The binder covers a largely helical surface of the bacteriophage Gp15 protein from Helcococcus kunzii, where nonpolar side chains lie between acidic residues and a short strand. It is a 70-residue minibinder that presents a strand and two helices. All structures and binding effects here are inferred by computation, not observed in experiments.

Target sequence: MNYPKYIIYNNTEIPINWDFRAGIEFEKLIYDSSISEEERLIKILENYFKLLPKIDEPHLLINEILKFYRCGKELPRINEEDDVIRKKQAYDFVEDWGYIHAAFLQQYRVDLNTVKNLHWWQFKGMFESLDENTQFKKILGFRLIKIDSKMSKEQKKYYNEMKEIYKLPDKRTQEEIDEEFANAFF

Starting binder: VSRSRRPKWLSSDGSDDWYTVEEYAEFLRKAFARFRDGGDDGDTDDEDDDVFAALLYLFYLFFVFYLLLR

Structure prediction before any mutation:
């Protein structure tokens, strides 16, 4: 079964850049605070398409882009608070690229810097299936582990050290991130 | 930007032509510039499409923010 290489807009197949690098670039564009919102949309279109038909209903095109990015999965709807918030992304493709690249070499013998035909949906499935014995997954474990009062003093010290070593660069506080995002939209 | 001329792909003749993303990007830049500067009146046929695109751009950004940053 082949992964989709186009999206459907009003019964028209539109070729989409299905390469996994386009999905990574899409995430970078969503979180890039250095560009205007107008340029963000334009860069997203340039990232995914070379040719477009007449688009009479842009919201339909946008929904198809998001559906492709989510690997055809439905949007989460029931768990407004619990699962969505707790699944906030503990990695960043740019910051963790060295670990992710090494993990794919280790587990799949795939060099992500040179691979030619890796579909975004295939990449995401492989990425979500990375084994716990990869350094990347160990690092995610350190970031996600909750320091519990029942841990020994030595365990708390060790995990706090690991959390500090592997923490994602927090260039801004959550308030600064939220403020910048709101200003970009309003 | 050529604001006095409607891009070909926005023609009302019902053409099924395909356009490069660069042509589309130029249209969007013009539409957003008109929305920011004009704000006063979108009463022409072509300007209604421009306002519509700008509004859906804002809707898209809200939607993406809601889905990816929550």
């Amino acid at each position: 079964m082949n992964y989709p290489k186009y999206i459907i807009y009003n019964n028209t197949e539109i070729p989409i850049n299905w390469d996994f690098r386009a999905g990574i670039e899409f995430e970078k564009l969503i979180y890039d605070s250095s560009i205007s919102e107008e340029e963000r949309l334009i860069k997203i279109l340039e990232n995914y398409f070379k040719l477009l038909p007449k688009i009479d209903e842009p919201h339909l095109l946008i929904n198809e882009i998001l559906k492709f990015y989510r690997c055809g999965k439905e949007l989460p709807r029931i768990n407004e608070e619990d699962d969505v918030i707790r699944k906030k992304q503990a990695y960043d493709f740019v910051e963790d690229w060295g670990y992710i690249h090494a993990a794919f070499l280790q587990q799949y013998r795939v060099d992500l810097n040179t691979v030619k035909n890796l579909h975004w949906w295939q990449f995401k499935g492989m990425f979500e299936s990375l084994d716990e014995n990869t350094q990347f997954k160990k690092i995610l474990g350190f970031r996600l582990i909750k320091i519990d009062s029942k841990m020994s003093k030595e365990q708390k010290k060790y995990y706090n050290e690991m959390k500090e070593i592997y923490k994602l660069p927090d260039k801004r506080t959550q308030e600064e991130i939220d403020e910048e995002f709101a200003n970009a939209f309003f | 930007v050529s604001r006095s001329r409607r891009p070909k792909w926005l023609s009302s003749d019902g053409s099924d032509d395909w356009y490069t993303v660069e042509e589309y990007a130029e249209f969007l830049r013009k539409a957003f510039a008109r929305f920011r500067d004009g704000g006063d009146d979108g009463d022409t046929d072509d300007e209604d499409d421009d306002v519509f695109a700008a509004l859906l751009y804002l809707f898209y950004l809200f939607f993406v923010f809601y889905l990816l940053l929550r």

Each design modifies the baseline, the best binder so far, and its changes are discarded unless stated otherwise. Residues belong to the binder unless marked as the target's.

## Design 1

Problem: Phe62 has no stable contact, and Leu67 touches target Leu75. Label p.Phe62Thr with p.Leu67Arg as gain, loss or neutral for predicted binding.

Solution: Neutral. The binder shifts, Thr62 meets target Glu37, and Arg67 finds no lasting partner. Neither original side chain seems essential.

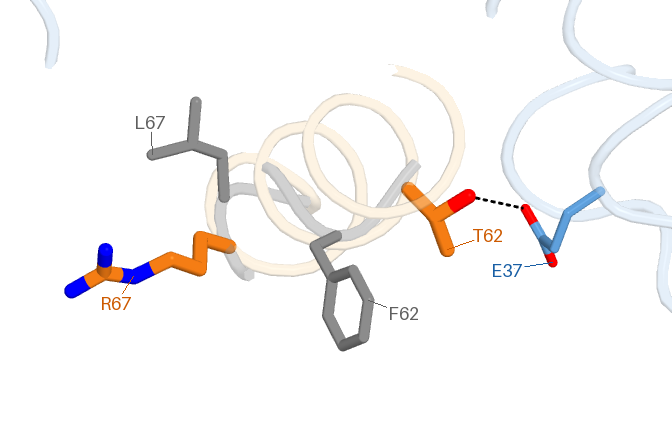
Changes p.Leu67Arg and p.Phe62Thr with target Glu37, the old binder overlaid on the new pose (old side chains gray, new orange, target blue). Here and below, any dashes link polar atoms that lie close in one sampled model; the discussion ignores those that don't recur across predictions.

## Design 2

Problem: Suppose p.Phe32Leu, p.Phe65Trp and p.Arg70Tyr are present. Phe32 lies against target Glu38 and Leu41, Phe65 has no regular partner, and Arg70 grazes target Ile85 and Lys88. Is the predicted binder poorer?

Solution: Yes, poorer. In a shifted pose, Tyr70 reaches target Tyr31 and Tyr69, but Leu32 loses target Leu41 and Tyr60 loses target Ile62. These losses may together outweigh the gain.

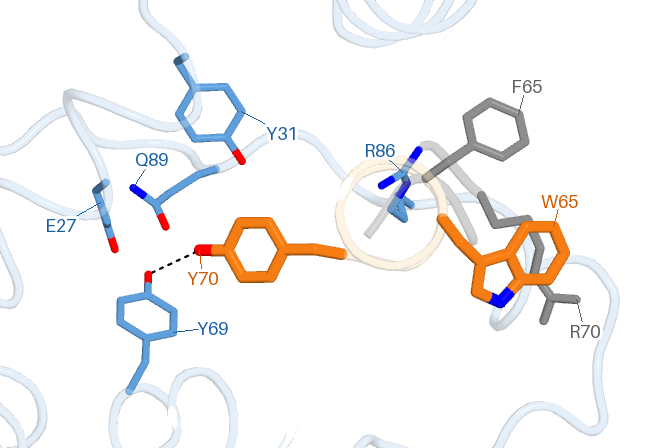
Changes p.Arg70Tyr and p.Phe65Trp with target Tyr31 and Tyr69, the old binder overlaid on the new pose.

## Design 3

Problem: Phe32 contacts target Glu38 and Leu41, and Phe52 contacts target Pro58. How does predicted binding shift, if at all, with p.Phe32Trp and p.Phe52Tyr?

Solution: It hardly shifts. The binder moves, losing these contacts with target Leu41 and Pro58. Trp32 hydrogen-bonds to target Glu38, which may compensate.

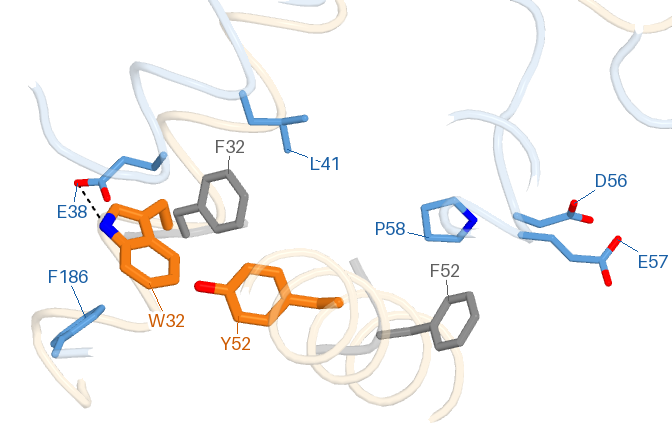
Changes p.Phe32Trp and p.Phe52Tyr with target Glu38, Leu41 and Pro58.

## Design 4

Problem: Tyr19 touches target Leu52 and Lys54, Phe32 touches target Glu38 and Leu41, and Phe65 is unengaged. Label p.Tyr19Phe, p.Phe32Leu and p.Phe65Val together as a predicted gain, loss or neutral.

Solution: Loss. Phe19 keeps its partners, but the pose moves, Leu32 misses target Leu41, and Arg36 loses its salt bridge to target Glu38. A loosened first helix is a possible cause.

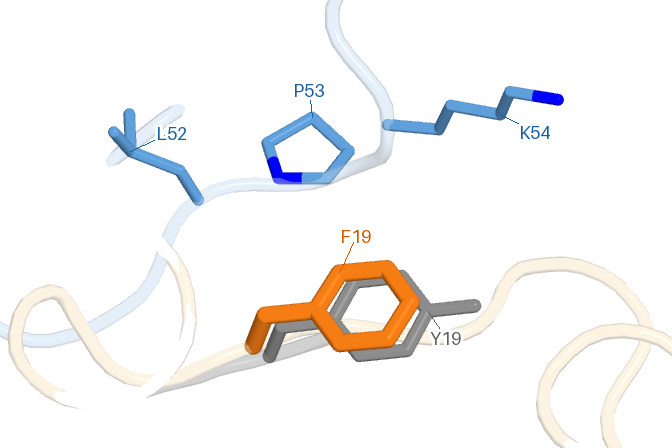
Change p.Tyr19Phe with target Leu52, Pro53 and Lys54.

## Design 5

Problem: Suppose p.Ser15Asp and p.Arg29Trp are present. Loop residue Ser15 is unengaged, while Arg29 forms a salt bridge with target Glu39 and touches target Ile42. Is the predicted binder poorer?

Solution: No, about as good. In an altered pose, Trp29 covers target Glu38, Glu39 and Ile42, its broad ring perhaps making up for the charge pair.

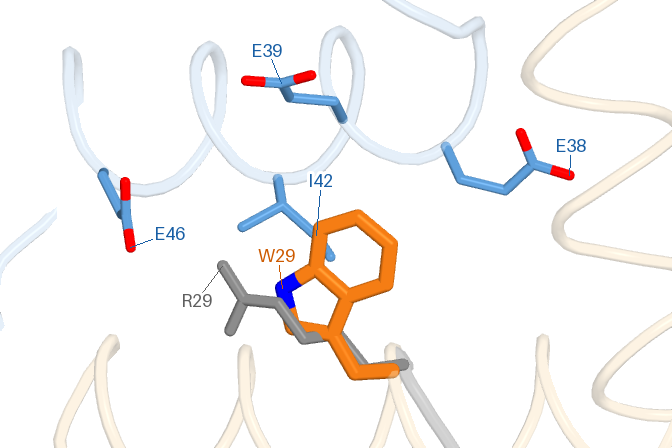
Change p.Arg29Trp with target Glu38, Glu39 and Ile42.

## Design 6

Problem: Asp17 grazes target Pro53 and Lys54, Tyr19 pairs with the target's Leu52 backbone, and Arg29 pairs with target Glu39. How does predicted binding shift with p.Asp17Val, p.Tyr19Asp and p.Arg29Asn?

Solution: Sharply downward. The binder cannot be placed reliably, so contacts offer no explanation. Aspartate's poor fit to strands may contribute.

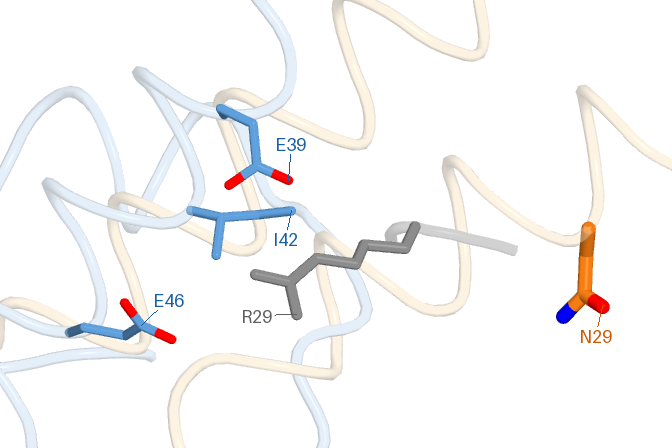
Change p.Arg29Asn overlaid on the baseline pose, with target Glu39, Ile42 and Glu46.

## Design 7

Problem: Leu56 touches target Pro58, Tyr60 touches target Leu41, Ile44 and Ile62, and Phe65 is unengaged. Label p.Leu56Val, p.Tyr60Asp and p.Phe65Trp together as a predicted gain, loss or neutral.

Solution: Neutral. The binder repositions and Val56 and Asp60 disengage, while Trp65 reaches target Ile30, possibly offsetting the lost packing.

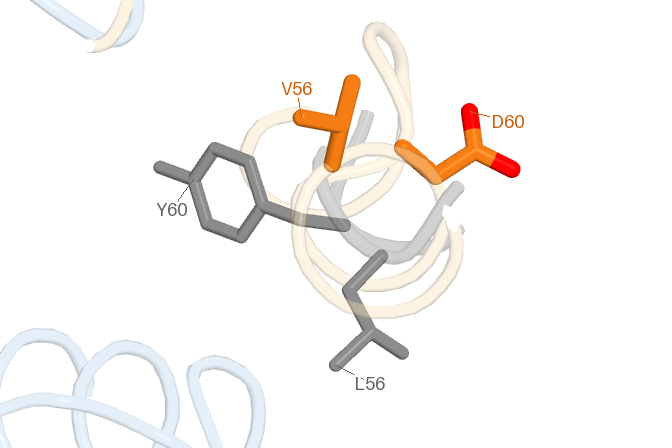
Changes p.Tyr60Asp and p.Leu56Val, the old binder overlaid on the new pose.

## Design 8

Problem: Suppose p.Asp17Ala, p.Phe52Arg and p.Ala53Ile are present. Asp17 brushes target Pro53 and Lys54, Phe52 rests on target Pro58, and Ala53 lacks a partner. Is the predicted binder poorer?

Solution: No, better, and this becomes the baseline. Ile53 takes over target Pro58 from position 52, and Tyr57 gains target Ile55, Leu61 and Ile62. The second helix probably sits more snugly, though no change can be credited alone.

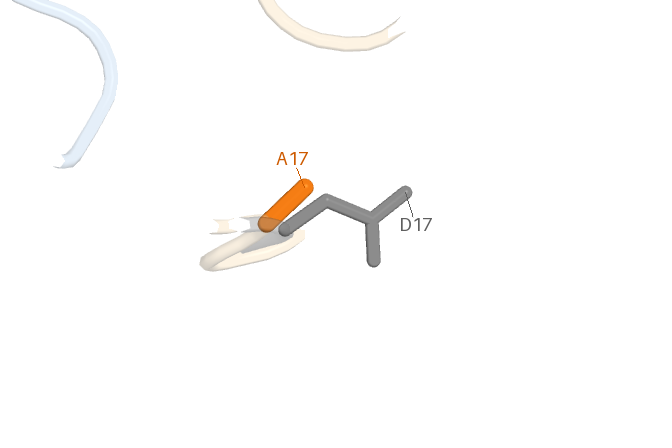
Change p.Asp17Ala, with no target residue close enough to draw.

## Design 9

Problem: Phe32 touches target Glu38 and Leu41, Tyr57 occupies a nonpolar patch around target Ile55, and Tyr60 hydrogen-bonds to target Asn63. How does predicted binding shift with p.Phe32Leu, p.Tyr57His and p.Tyr60Asn?

Solution: It stays about level. Leu32 retains target Glu38, His57 retains target Leu41, Ile55 and Pro58, and Asn60 lacks the hydrogen bond. New packing by Val64 and Leu68 may compensate, so leucine at 32 is not always costly.

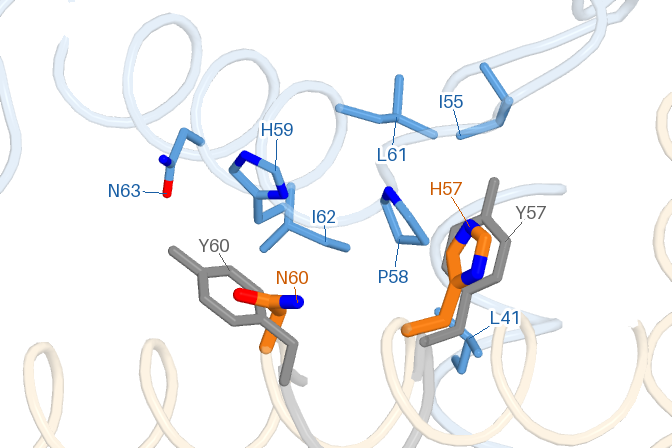
Changes p.Tyr57His and p.Tyr60Asn with target Leu41, Ile55, Pro58 and Asn63.

## Design 10

Problem: Ala25 grazes target Ile42 and Glu46, Leu68 touches target Leu75 and Ile78, and Leu69 contacts target Phe26, Tyr31 and Leu66. Label p.Ala25Ile, p.Leu68Met and p.Leu69Glu together as a predicted gain, loss or neutral.

Solution: Neutral. Ile25 settles onto target Ile42 and Glu46, Met68 moves to target Leu66, and Glu69 keeps only target Tyr31. Added and lost packing seem to cancel.

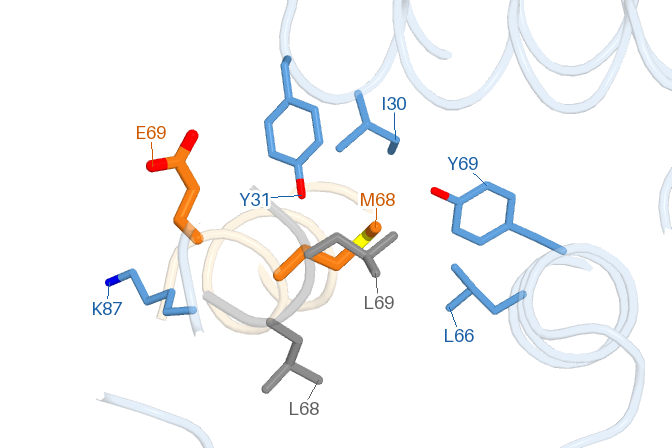
Changes p.Leu69Glu and p.Leu68Met with target Tyr31 and Leu66, the old binder overlaid on the new pose.

## Design 11

Problem: Suppose p.Val21Arg, p.Leu56Glu and p.Leu69Phe are present. Val21 touches target Leu45, Glu46, Phe49 and Lys50, Leu56 skims target Pro58, and Leu69 contacts target Phe26, Tyr31 and Leu66. Is the predicted binder poorer?

Solution: No, better, and all three join the baseline. Arg21 hydrogen-bonds to the target's Glu46 backbone, Glu56 rests on target Pro58, and Phe69 adds target Ile30 and Tyr69. A ring plausibly suits that aromatic-rich patch, but its share is not isolated.

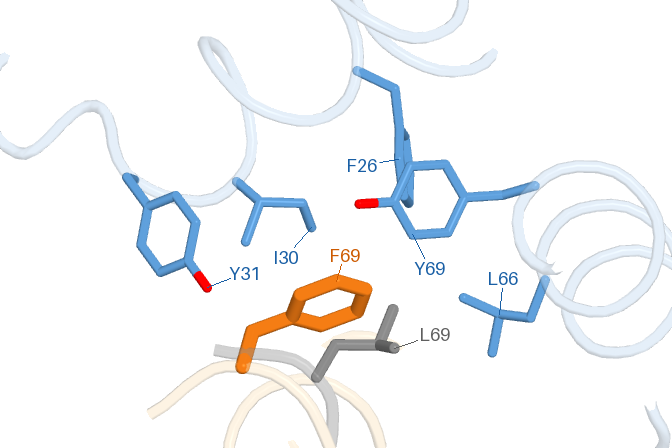
Change p.Leu69Phe with target Phe26, Ile30, Tyr31, Leu66 and Tyr69.

## Design 12

Problem: Arg36 forms a salt bridge with target Glu38, Ile53 now only grazes target Ile55, Asp56 and Pro58, and Leu67 touches target Ile78. How does predicted binding shift with p.Arg36Thr, p.Ile53Arg and p.Leu67Arg?

Solution: Far downward. Arg53 pairs with target Asp56, but Thr36 loses the salt bridge, Arg67 leaves target Ile78, and Tyr57 leaves target Leu45. The new charge pair apparently cannot repay these losses.

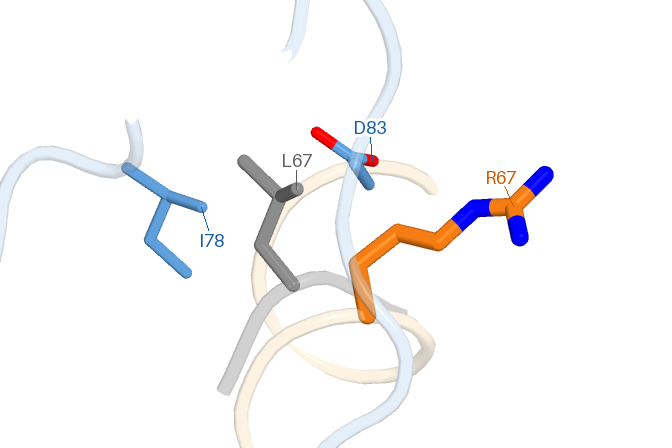
Change p.Leu67Arg with target Ile78 and Asp83.

## Design 13

Problem: Tyr57 lies among target Leu41, Leu45, Ile55, Pro58, Leu61 and Ile62, and Leu67 touches target Ile78. Label p.Tyr57Phe with p.Leu67Arg as a predicted gain, loss or neutral.

Solution: Neutral. Both replacements keep those partners. The hydroxyl at 57 appears dispensable, and Arg67 alone probably does not explain the previous result.

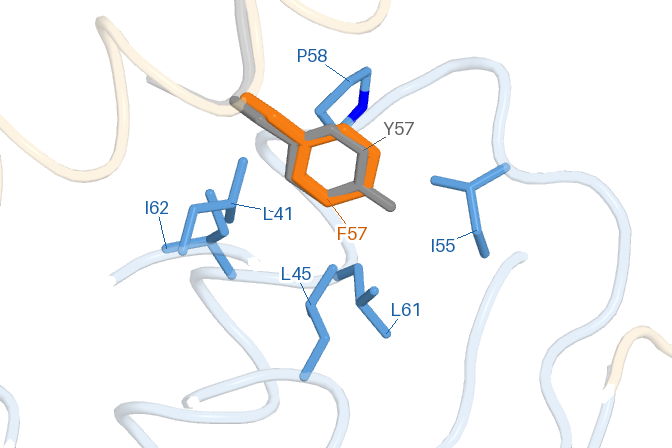
Change p.Tyr57Phe with target Leu41, Leu45, Ile55, Pro58, Leu61 and Ile62.

## Design 14

Problem: Suppose p.Phe32Asn, p.Leu68Asp and p.Phe69Arg are present. Phe32 touches target Glu38 and Leu41, Leu68 contacts target Leu66 and Arg86, and Phe69 fills the patch around target Phe26. Is the predicted binder poorer?

Solution: Yes, much poorer. No dependable pose emerges, so new contacts are unknown. Three polar replacements probably remove too much nonpolar packing.

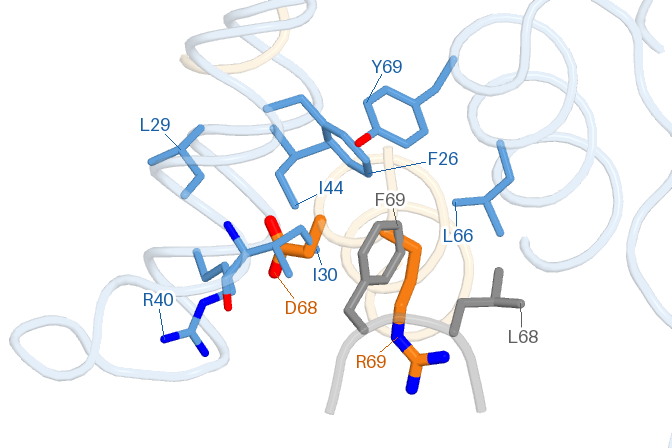
Changes p.Phe69Arg and p.Leu68Asp overlaid on the baseline pose, with target Phe26, Ile30, Leu66 and Tyr69.

## Design 15

Problem: Tyr19 bonds to the target's Leu52 backbone and covers target Pro53 and Lys54, while Leu28 touches target Ile42. How does predicted binding shift with p.Tyr19Gln and p.Leu28Val?

Solution: Downward. Val28 keeps its partner, whereas Gln19 keeps only the backbone bond, and Arg21 loses its backbone bond to target Lys50. The ring may help seat the strand, although the shorter valine could also matter.

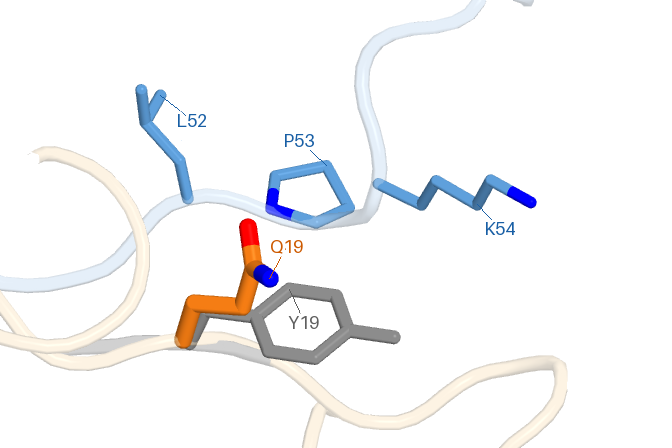
Change p.Tyr19Gln with target Leu52, Pro53 and Lys54.

## Design 16

Problem: Arg52 brushes target Asp56, Leu58 touches target Glu37 and Glu38, and Leu68 contacts target Leu66 and Arg86. Label p.Arg52Leu, p.Leu58Arg and p.Leu68Ile together as a predicted gain, loss or neutral.

Solution: Loss. Arg58 gains a salt bridge to target Glu38, Leu52 disengages, and Ile68 switches to target Leu75. The contacts give no clear cause.

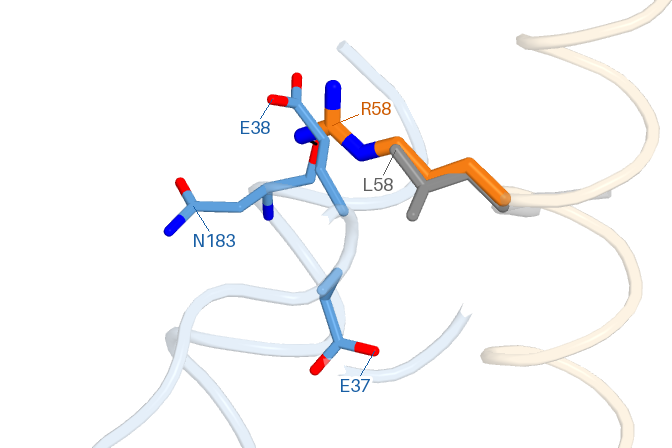
Change p.Leu58Arg with target Glu37 and Glu38.

## Design 17

Problem: Suppose p.Phe65Tyr and p.Leu68Tyr are present. Phe65 touches target Ile30, and Leu68 contacts target Leu66 and Arg86. Is the predicted binder poorer?

Solution: No, better, and both enter the baseline. Tyr65 adds target Tyr31, while Tyr68 lies against target Leu75, Pro76 and Ile78 and hydrogen-bonds to that proline's backbone. Tyrosine's ring and hydroxyl plausibly suit this loop, though either change may drive the gain.

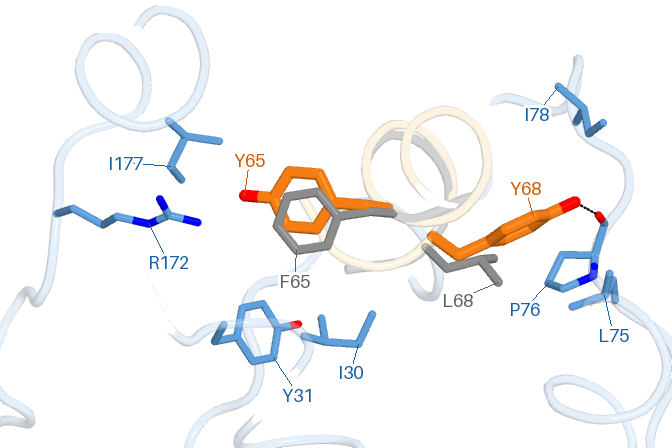
Changes p.Leu68Tyr and p.Phe65Tyr with target Ile30, Tyr31, Leu75, Pro76 and Ile78.

## Design 18

Problem: Tyr19 contacts target Leu52, Pro53 and Lys54, Tyr57 fills the patch around target Ile55, and Arg70 is unengaged. How does predicted binding shift with p.Tyr19Met, p.Tyr57Ile and p.Arg70Gln?

Solution: Steeply downward. Met19 keeps only the backbone bond to target Leu52, Ile57 loses target Leu45, Ile55 and Leu61, and Gln70 merely grazes target Gln174. Removing two well-packed rings is the likely cause.

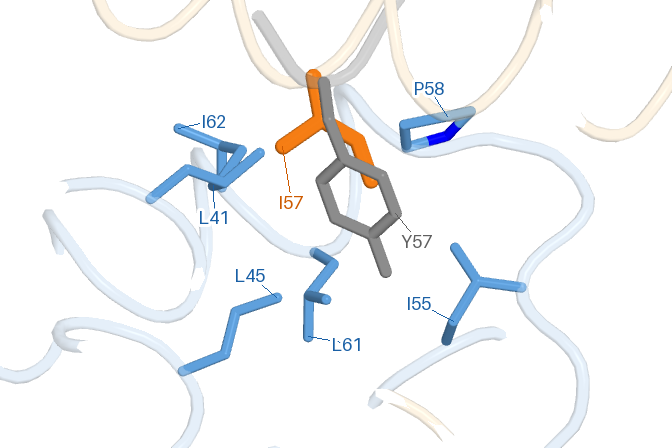
Change p.Tyr57Ile with target Leu41, Leu45, Ile55, Pro58, Leu61 and Ile62.

## What the target wants

Design 17 is the best overall and is predicted to bind far better than the start. It carries p.Asp17Ala, p.Val21Arg, p.Phe52Arg, p.Ala53Ile, p.Leu56Glu, p.Phe65Tyr, p.Leu68Tyr and p.Leu69Phe.

Final binder: VSRSRRPKWLSSDGSDAWYTREEYAEFLRKAFARFRDGGDDGDTDDEDDDVRIALEYLFYLFFVYYLYFR

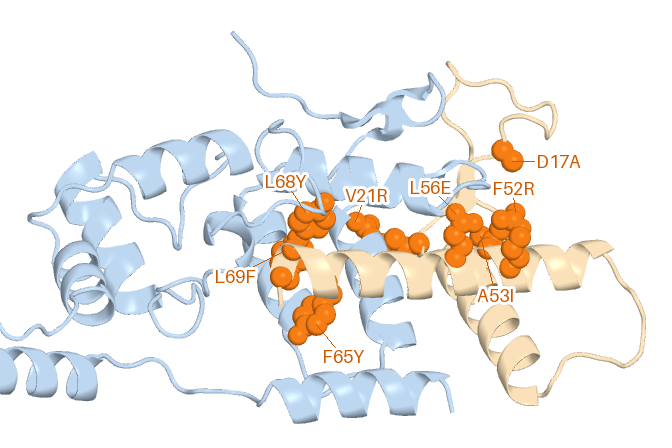
The final complex, with the target pale blue, the binder pale orange and side chains that differ from the start as orange spheres.

The predictions favor aromatic side chains along the second helix: tyrosine or phenylalanine at 57 for the patch around target Ile55, Tyr65 and Phe69 by target Ile30 and Tyr31, and Tyr68 at target Pro76. On the strand, they favor keeping Tyr19 beside the broadly packed but untested Trp18. On the first helix, they favor a bulky residue at 32, Arg36 facing target Glu38, and Arg21 reaching the target's Glu46 backbone.

Positions 60 and 67 appear more forgiving. Although the evidence comes from combined changes, the predictions argue against replacing Tyr19, removing the ring at 57, making 32, 68 and 69 polar together, or trading established contacts for a new salt bridge.